Biochemist: The target is UPF0235 protein Mext_2130, with this sequence: MTQSPFTLEANGLVLAVRLTPRASRTGLDGVRTEASGRPVLSLRVAAPPVEGAANAALTAFVAKSLGLRKAEVTLLSGETSRTKRLLLSGDPQTLAARVEAWLGG

The starting nanobody, numbered sequentially along its chain, is: QVQLQESGGGLVQAGGSLRLSCAVSGSILSKASHGWYRQAPGKQREFVASILRTGFIIYRDSVKGRFTISRDNAKNTVYLQMNSLKPEDTAVYYCNALLVISGGSGRGERYWGQGTQVTVSS

Folding the sequences together gives this model.
């Protein structure tokens, strides 16, 4: 059974993300397995590694990529870490299916 | 055209088990994400579980470890195995299929079954 980089919590779907700032361009790299065995979405942003800029670029990119409003993508944890958790607000099946389509699956 | 039909509901004592089936027509089983939702009297329909097109599975937190979603492509059927049932699980259970037509931002088509009643007595 394939493990998912997302889980359902009370307020919506939570994505586990590994963020690389200062990339040449913003983009989705796919699913990566961390050393712990946990799958994460690997994402790059072109923003500098200043906390506010990289986090804003991340949430904006995710919202645009999934057809969500900015308010529907919230940084839950990892504000100062490359490993982050994002909350997606909305119907869990719809959100998960959109993430899957985003990954090219 | 797509049709979904649930079966397997019924009355069961708390702690018991039921297996719901969702027969899926229209050649979309392998192309769609499939899920189960439920609606108790006076409450809004809520997500229970989904198996995505690629096989990723998500569960509502309150059913993790008790419910298992699966699909059988050869039988064009999605299943929900419900174990350790609680009175709080009493609801009409609906299966659905969600076909996402474009990348991550596009709208998809969603299809629903008619529902099957699950009643868990204490």
């Amino acid at each position: 059974m394939t493990q998912s980089p997302f889980t359902l919590e009370a307020n919506g779907l939570v994505l586990a993300v590994r963020l690389t700032p200062r990339a040449s361009r913003t983009g989705l790299d796919g699913v990566r397995t961390e050393a712990s065995g946990r799958p994460v979405l690997s994402l790059r942003v072109a923003a500098p590694p200043v906390e506010g800029a990289a986090n804003a670029a991340l949430t904006a990119f995710v919202a645009k990529s999934l057809g969500l409003r900015k308010a529907e993508v919230t940084l839950l944890s990892g504000e100062t870490s490359r490993t982050k958790r994002l909350l997606l607000s909305g119907d869990p099946q719809t959100l998960a299916a959109r993430v899957e389509a985003w990954l090219g699956g | 055209q797509v049709q979904l039909q649930e079966s397997g509901g019924g009355l069961v004592q708390a702690g018991g088990s039921l297996r719901l089936s969702c027969a899926v027509s229209g050649s979309i089983l392998s192309k769609a994400s499939h899920g189960w939702y439920r609606q108790a009297p006076g409450k809004q329909r809520e997500f229970v579980a989904s198996i995505l097109r690629t096989g990723f599975i998500i569960y509502r937190d309150s059913v993790k470890g008790r419910f298992t979603i699966s699909r059988d492509n050869a039988k064009n059927t999605v299943y929900l195995q419900m174990n350790s049932l609680k009175p709080e699980d009493t609801a009409v259970y609906y299966c659905n299929a969600l076909l996402v037509i474009s990348g991550g931002s596009g709208r998809g088509e969603r299809y629903w079954g008619q529902g099957t009643q699950v009643t868990v007595s204490s």

Structural biologist: All the structures and outcomes here are model predictions, untested by experiment.

Biochemist: What do L52Y, R53Q, L98S and G104W do together? In CDR2, Leu52 rests against the target's Phe6, Ala96 and Glu100, and Arg53 makes a backbone hydrogen bond to Glu100. In CDR3, Leu98 meets target Gln93 and Thr94, while Gly104 skims the surface near Trp102.

Structural biologist: They are predicted to diminish binding sharply. No reliable pose emerges, so the cause is unclear.

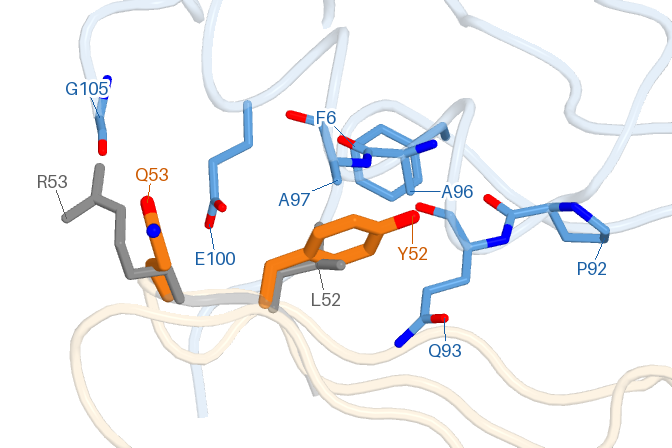
L52Y and R53Q overlaid on the earlier pose near target Phe6, Ala96 and Glu100, with old side chains gray, new ones orange and target residues blue. Throughout, dashed lines are the polar contacts of just the one model drawn; a bond that most other predictions lack is treated as absent in the text.

Biochemist: And S33R, I57V, Y59F and N96D? Ser33 and Tyr59 only graze the target, Ile57 has no lasting contact, and Asn96 hydrogen-bonds to target Gln93.

Structural biologist: The calculation strongly disfavors this variant and cannot place it confidently. New charges beside Gln93 might be unwelcome, but neither is tested alone.

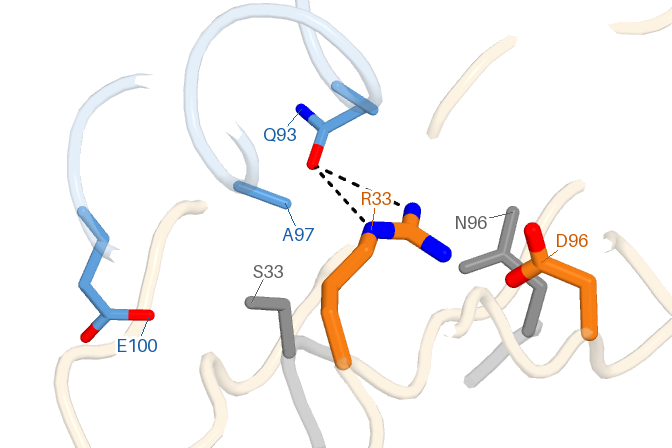
S33R and N96D with target Gln93, Ala97 and Glu100.

Biochemist: What about S105T? The binder's Ser105 shares a backbone hydrogen bond with target Ser65.

Structural biologist: Predicted binding is essentially unchanged. Thr105 keeps no steady contact, suggesting that the bond matters little.

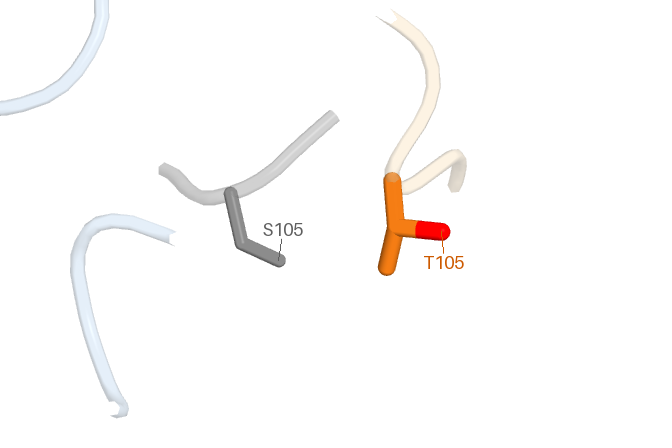
S105T, with the old binder overlaid on the new pose and no target residue close enough to draw.

Biochemist: Suppose we combine L52K, I57A, L98R and G106L. Both leucines lie against the target, Ile57 stays clear, and Gly106 brushes target Arg98.

Structural biologist: That is predicted to diminish binding greatly, with no trustworthy pose. Burying charges in place of leucines could be costly, though the substitutions can't be separated.

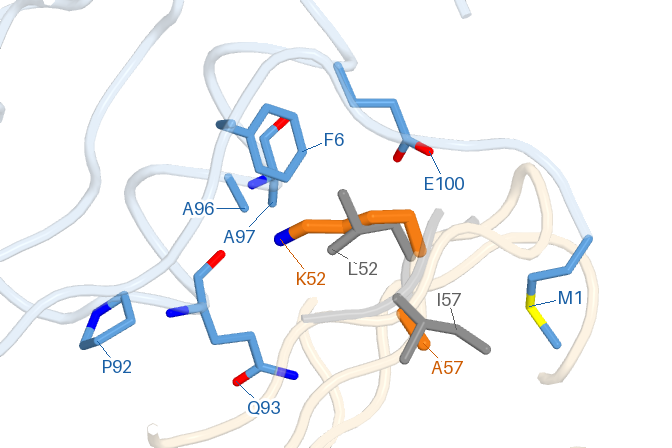
L52K and I57A overlaid on the earlier pose near target Phe6, Ala96 and Glu100.

Biochemist: How about G35N, T54I, F56L and I57E? Gly35 just reaches target Gln93, Thr54 hydrogen-bonds to Glu100, Phe56 covers Thr2, Ser4 and Phe6, and Ile57 is out of contact.

Structural biologist: The set is heavily disfavored. The pose shifts, and the binder's framework Tyr37 loses target Asp91. Ile54 has no hydroxyl for Glu100, keeping the backbone bond and packing, while Leu56 reaches just Phe6. Any of these could contribute.

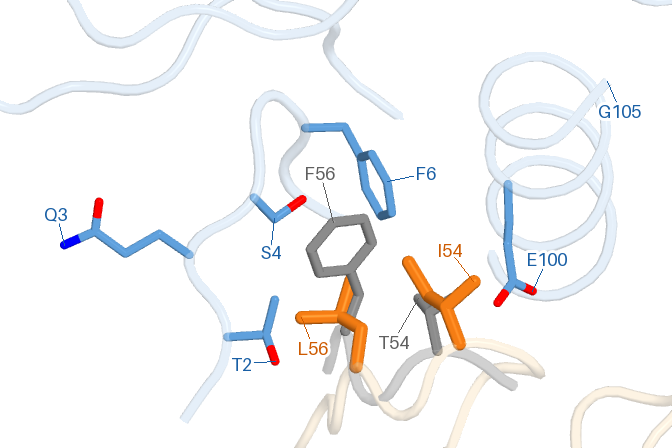
F56L and T54I with target Thr2, Ser4, Phe6 and Glu100.

Biochemist: Take G35H, R53L, Y59W and N96T. Gly35 and Asn96 sit by target Gln93, Arg53 bonds to Glu100, and Tyr59 grazes Leu8.

Structural biologist: The calculation disfavors them by a wide margin, giving no dependable pose to explain why.

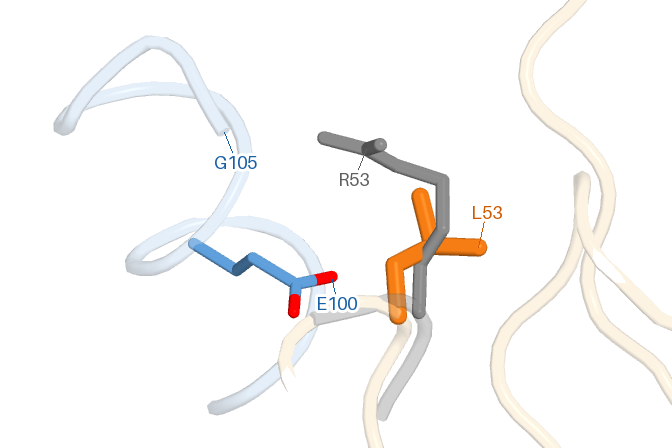
R53L overlaid on the earlier pose beside target Glu100 and Gly105.

Biochemist: What does G104P do? That CDR3 glycine hovers near the target's Leu66, Arg98, Ala101 and Trp102.

Structural biologist: The calculation is indifferent. Pro104 settles against Ala101 and Trp102, but the added contact brings no evident gain.

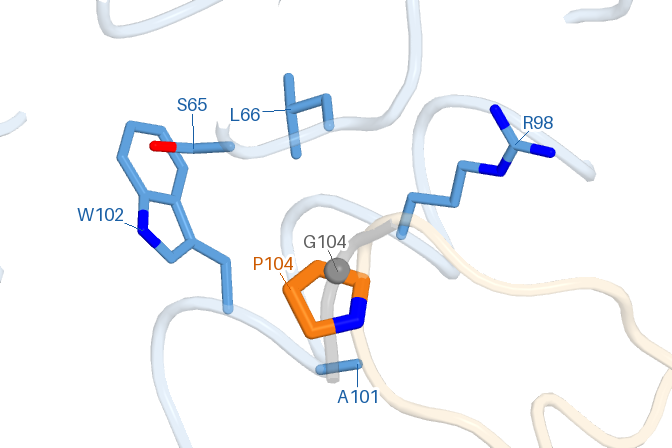
G104P with target Leu66, Ala101 and Trp102.

Biochemist: And G106M, at the glycine that brushes target Arg98?

Structural biologist: It is predicted to boost binding, and this becomes the best design so far. Met106 nestles among the target's Leu66, Arg98, Ala101 and Trp102, with a backbone hydrogen bond to Arg98, while binder Ser102 now meets Ala101. A flexible, nonpolar side chain probably fills a hydrophobic patch that glycine leaves open.

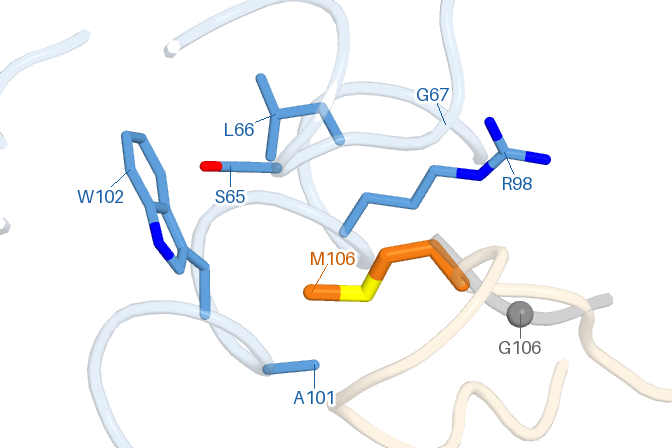
G106M with target Leu66, Arg98, Ala101 and Trp102.

Biochemist: On that design, what about S33G, S50F, G104N and R110K? Both serines hydrogen-bond to target Gln93, Ser33 through backbone. Gly104 grazes Lys64, and Arg110 forms a salt bridge with Asp91 and bonds to Gln93 and Thr94.

Structural biologist: Together they are predicted to diminish binding severely. Lys110 retains the salt bridge and Gln93 bond, but Gly33 and Asn104 make no steady contact, and Phe50 touches Gln93 without bonding. Disturbing that glutamine's polar surroundings is a plausible cause.

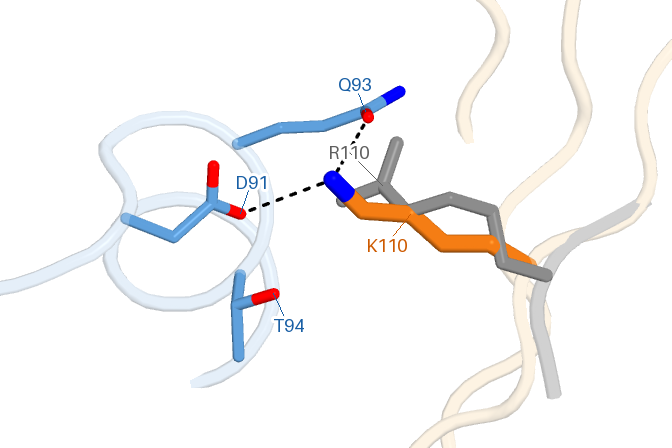
R110K with target Asp91, Gln93 and Thr94, the old binder overlaid on the new pose.

Biochemist: Consider G35Q, L52F, I58F and S102A. Gly35 lies near target Gln93, Leu52 spans Phe6, Ala96 and Glu100, Ile58 touches Pro92, and Ser102 touches Ala101.

Structural biologist: This variant is disfavored. Gln35 presses on Gln93, Phe52 trades Phe6 for Ala97, Phe58 moves to Phe6 and Leu8, and Ala102 nearly loses contact. Binder Tyr37 loses its bonds to Asp91 and Gln93, perhaps because the bulkier residues unseat it.

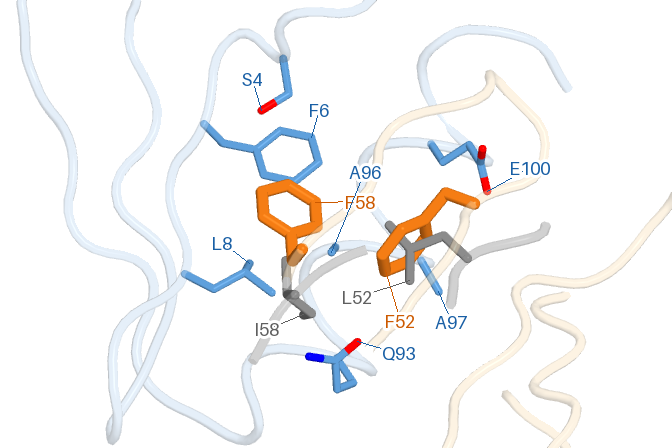
L52F and I58F with target Phe6, Leu8, Ala96 and Glu100.

Biochemist: What happens with G35N alone, at that glycine beside target Gln93?

Structural biologist: By itself it is predicted to diminish binding sharply. Asn35 still hardly contacts Gln93, yet Tyr37 loses target Asp91 and framework Phe47 loses Pro92, despite new packing elsewhere. Asparagine, histidine and glutamine here all occur in disfavored variants, so there is probably little room for a side chain.

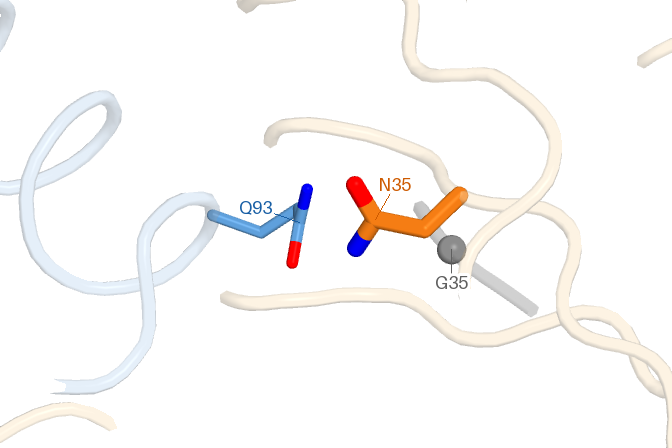
G35N beside target Gln93.

Biochemist: And S33A, where the CDR1 serine makes a backbone hydrogen bond to target Gln93?

Structural biologist: Predicted binding holds level. Ala33 leans against Gln93 instead, so the serine seems dispensable.

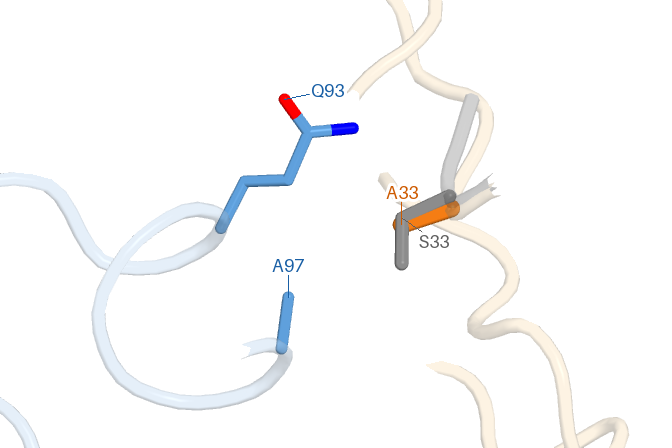
S33A with target Gln93 and Ala97.

Biochemist: How do S30D, T54S, Y59M and V100I fare? Ser30 is out of contact, Thr54 bonds to target Glu100, Tyr59 skims Leu8, and Val100 meets Ala97, Arg98 and Ala101.

Structural biologist: The calculation favors them, and all four enter the best design so far. Ser54 bonds to Glu100 through both hydroxyl and backbone, and Ile100 lies over Ala97 and Ala101. Asp30 and Met59 add no real contact. A hydroxyl suits a carboxylate, and isoleucine suits a helix face of alanines, but neither can be credited separately.

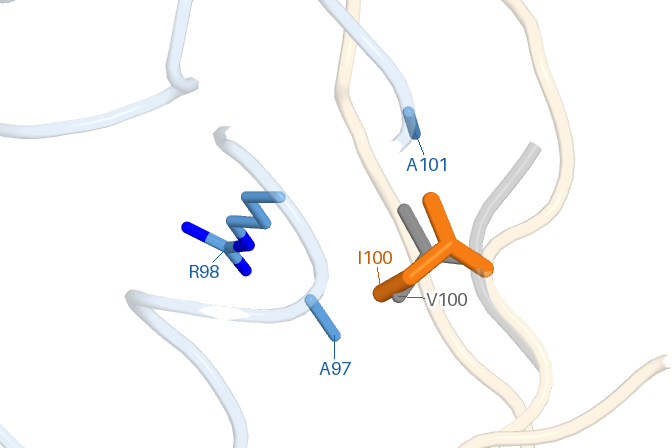
V100I with target Ala97, Arg98 and Ala101.

Biochemist: What about E109V, at a CDR3 position with no steady target contact?

Structural biologist: It makes no appreciable difference to the calculation. Val109 stays off the target too.

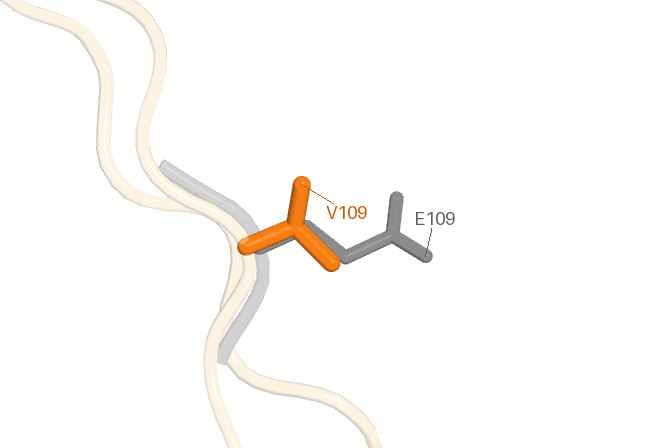
E109V, with no target residue close enough to draw.

Biochemist: Now S33A, F56I, I57T and I58L? Ser33 bonds to target Gln93, Phe56 covers Ser4 and Phe6, Ile57 is clear of the target, and Ile58 touches Pro92.

Structural biologist: These are predicted to boost binding and are all carried into the best design so far. Leu58 spans Phe6, Leu8 and Pro92, Ile56 meets Thr2 and Ser4, and Ala33 touches Gln93. Thr57 stays clear, and binder Arg53 loses its bond to Glu100. Since S33A alone is neutral earlier, better hydrophobic packing by CDR2 is the likelier explanation.

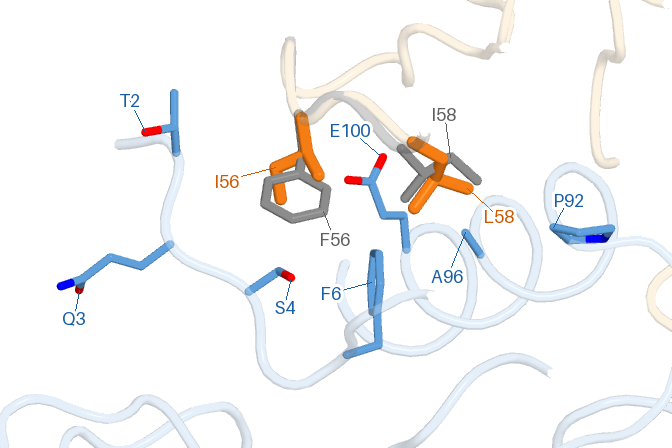
I58L and F56I with target Thr2, Ser4, Phe6 and Pro92.

Biochemist: What does R110V do? The arginine pairs with target Asp91 and bonds to Gln93 and Thr94.

Structural biologist: Predicted binding stays about the same, so Arg110 remains. Val110 makes no lasting contact, and Tyr37 lets go of Gln93, which gains a backbone bond from binder Gly35. The salt bridge may contribute little, as is common for exposed ion pairs.

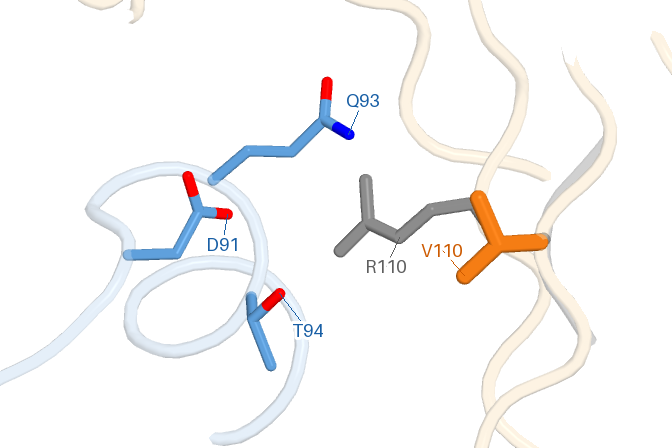
R110V with target Asp91, Gln93 and Thr94.

Biochemist: And L52T, S54Y, L58G and R110K? The leucines cover the target's Phe6, Leu8, Pro92 and Ala96 between them, Ser54 bonds to Glu100, and Arg110 pairs with Asp91.

Structural biologist: The combination is predicted to diminish binding. Thr52 bonds to Glu100, Tyr54 bonds to the backbone of target Gly105, and Lys110 keeps the salt bridge. But Thr52 leaves Phe6 and Ala96, and Gly58 only grazes Leu8, so lost hydrophobic packing probably outweighs the new bonds.

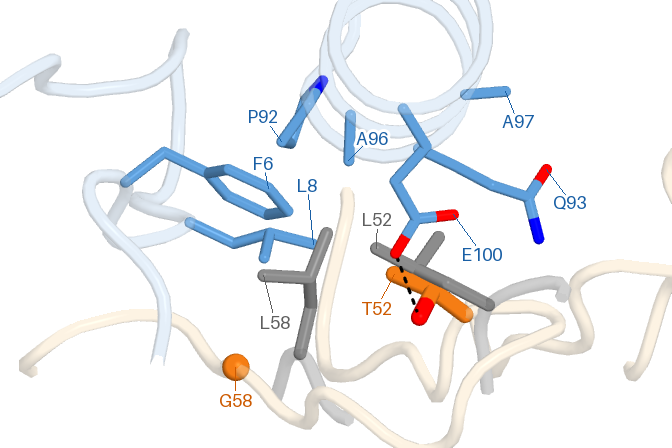
L52T and L58G with target Phe6, Leu8, Pro92 and Glu100.

Biochemist: What about M59F, where the methionine skims target Leu8?

Structural biologist: The calculation has no preference. Phe59 is just as peripheral, although binder Leu58 slips off Pro92. Met59 stays.

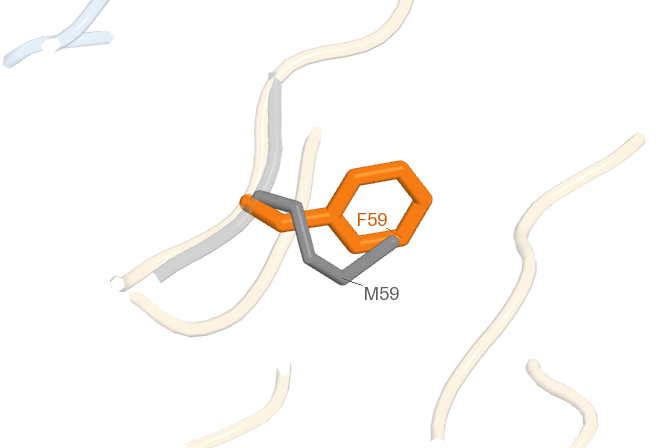
M59F, with no target residue close enough to draw.

Biochemist: Which design is best overall?

Structural biologist: The one with S30D, S33A, T54S, F56I, I57T, I58L, Y59M, V100I and G106M. It has a confidently modelled interface and is strongly favored over the start: QVQLQESGGGLVQAGGSLRLSCAVSGSILDKAAHGWYRQAPGKQREFVASILRSGITLMRDSVKGRFTISRDNAKNTVYLQMNSLKPEDTAVYYCNALLIISGGSMRGERYWGQGTQVTVSS

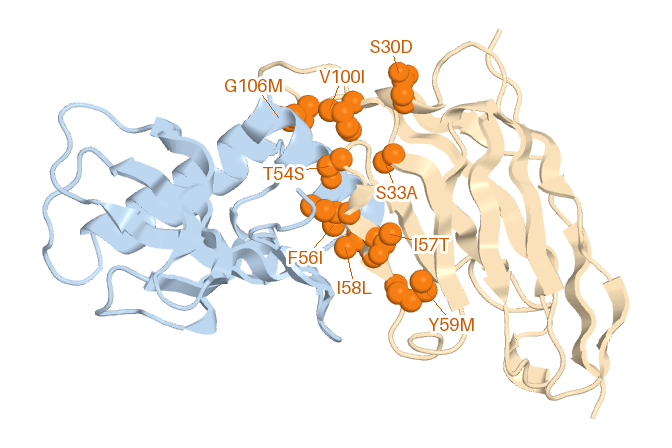
The final complex, with the target pale blue, the binder pale orange and side chains that differ from the start as orange spheres.

Biochemist: So what does this target want from a binder?

Structural biologist: The predictions favor polar partners around its Gln93, flanked by hydrophobic packing. Binder Tyr37, Ser50 and Asn96 hydrogen-bond to that glutamine, with Tyr37 also holding Asp91, and Phe47 and Leu98 packed alongside. On one flank, leucines at binder positions 52 and 58 cover the target's Phe6, Leu8, Pro92 and Ala96, while a small hydroxyl side chain at 54 meets Glu100. On the other, binder Ile100 covers Ala97 and Ala101, and Met106, the only gain traced to one substitution, fills the patch by Leu66 and Trp102.

The predictions argue for keeping the binder's Gly35 and, less firmly because the substitutions come in groups, against replacing Leu52 or Leu98 with polar or charged residues or stripping the side chain from 58. Binder positions 59, 104, 105, 109 and even 110 tolerate the single substitutions tried.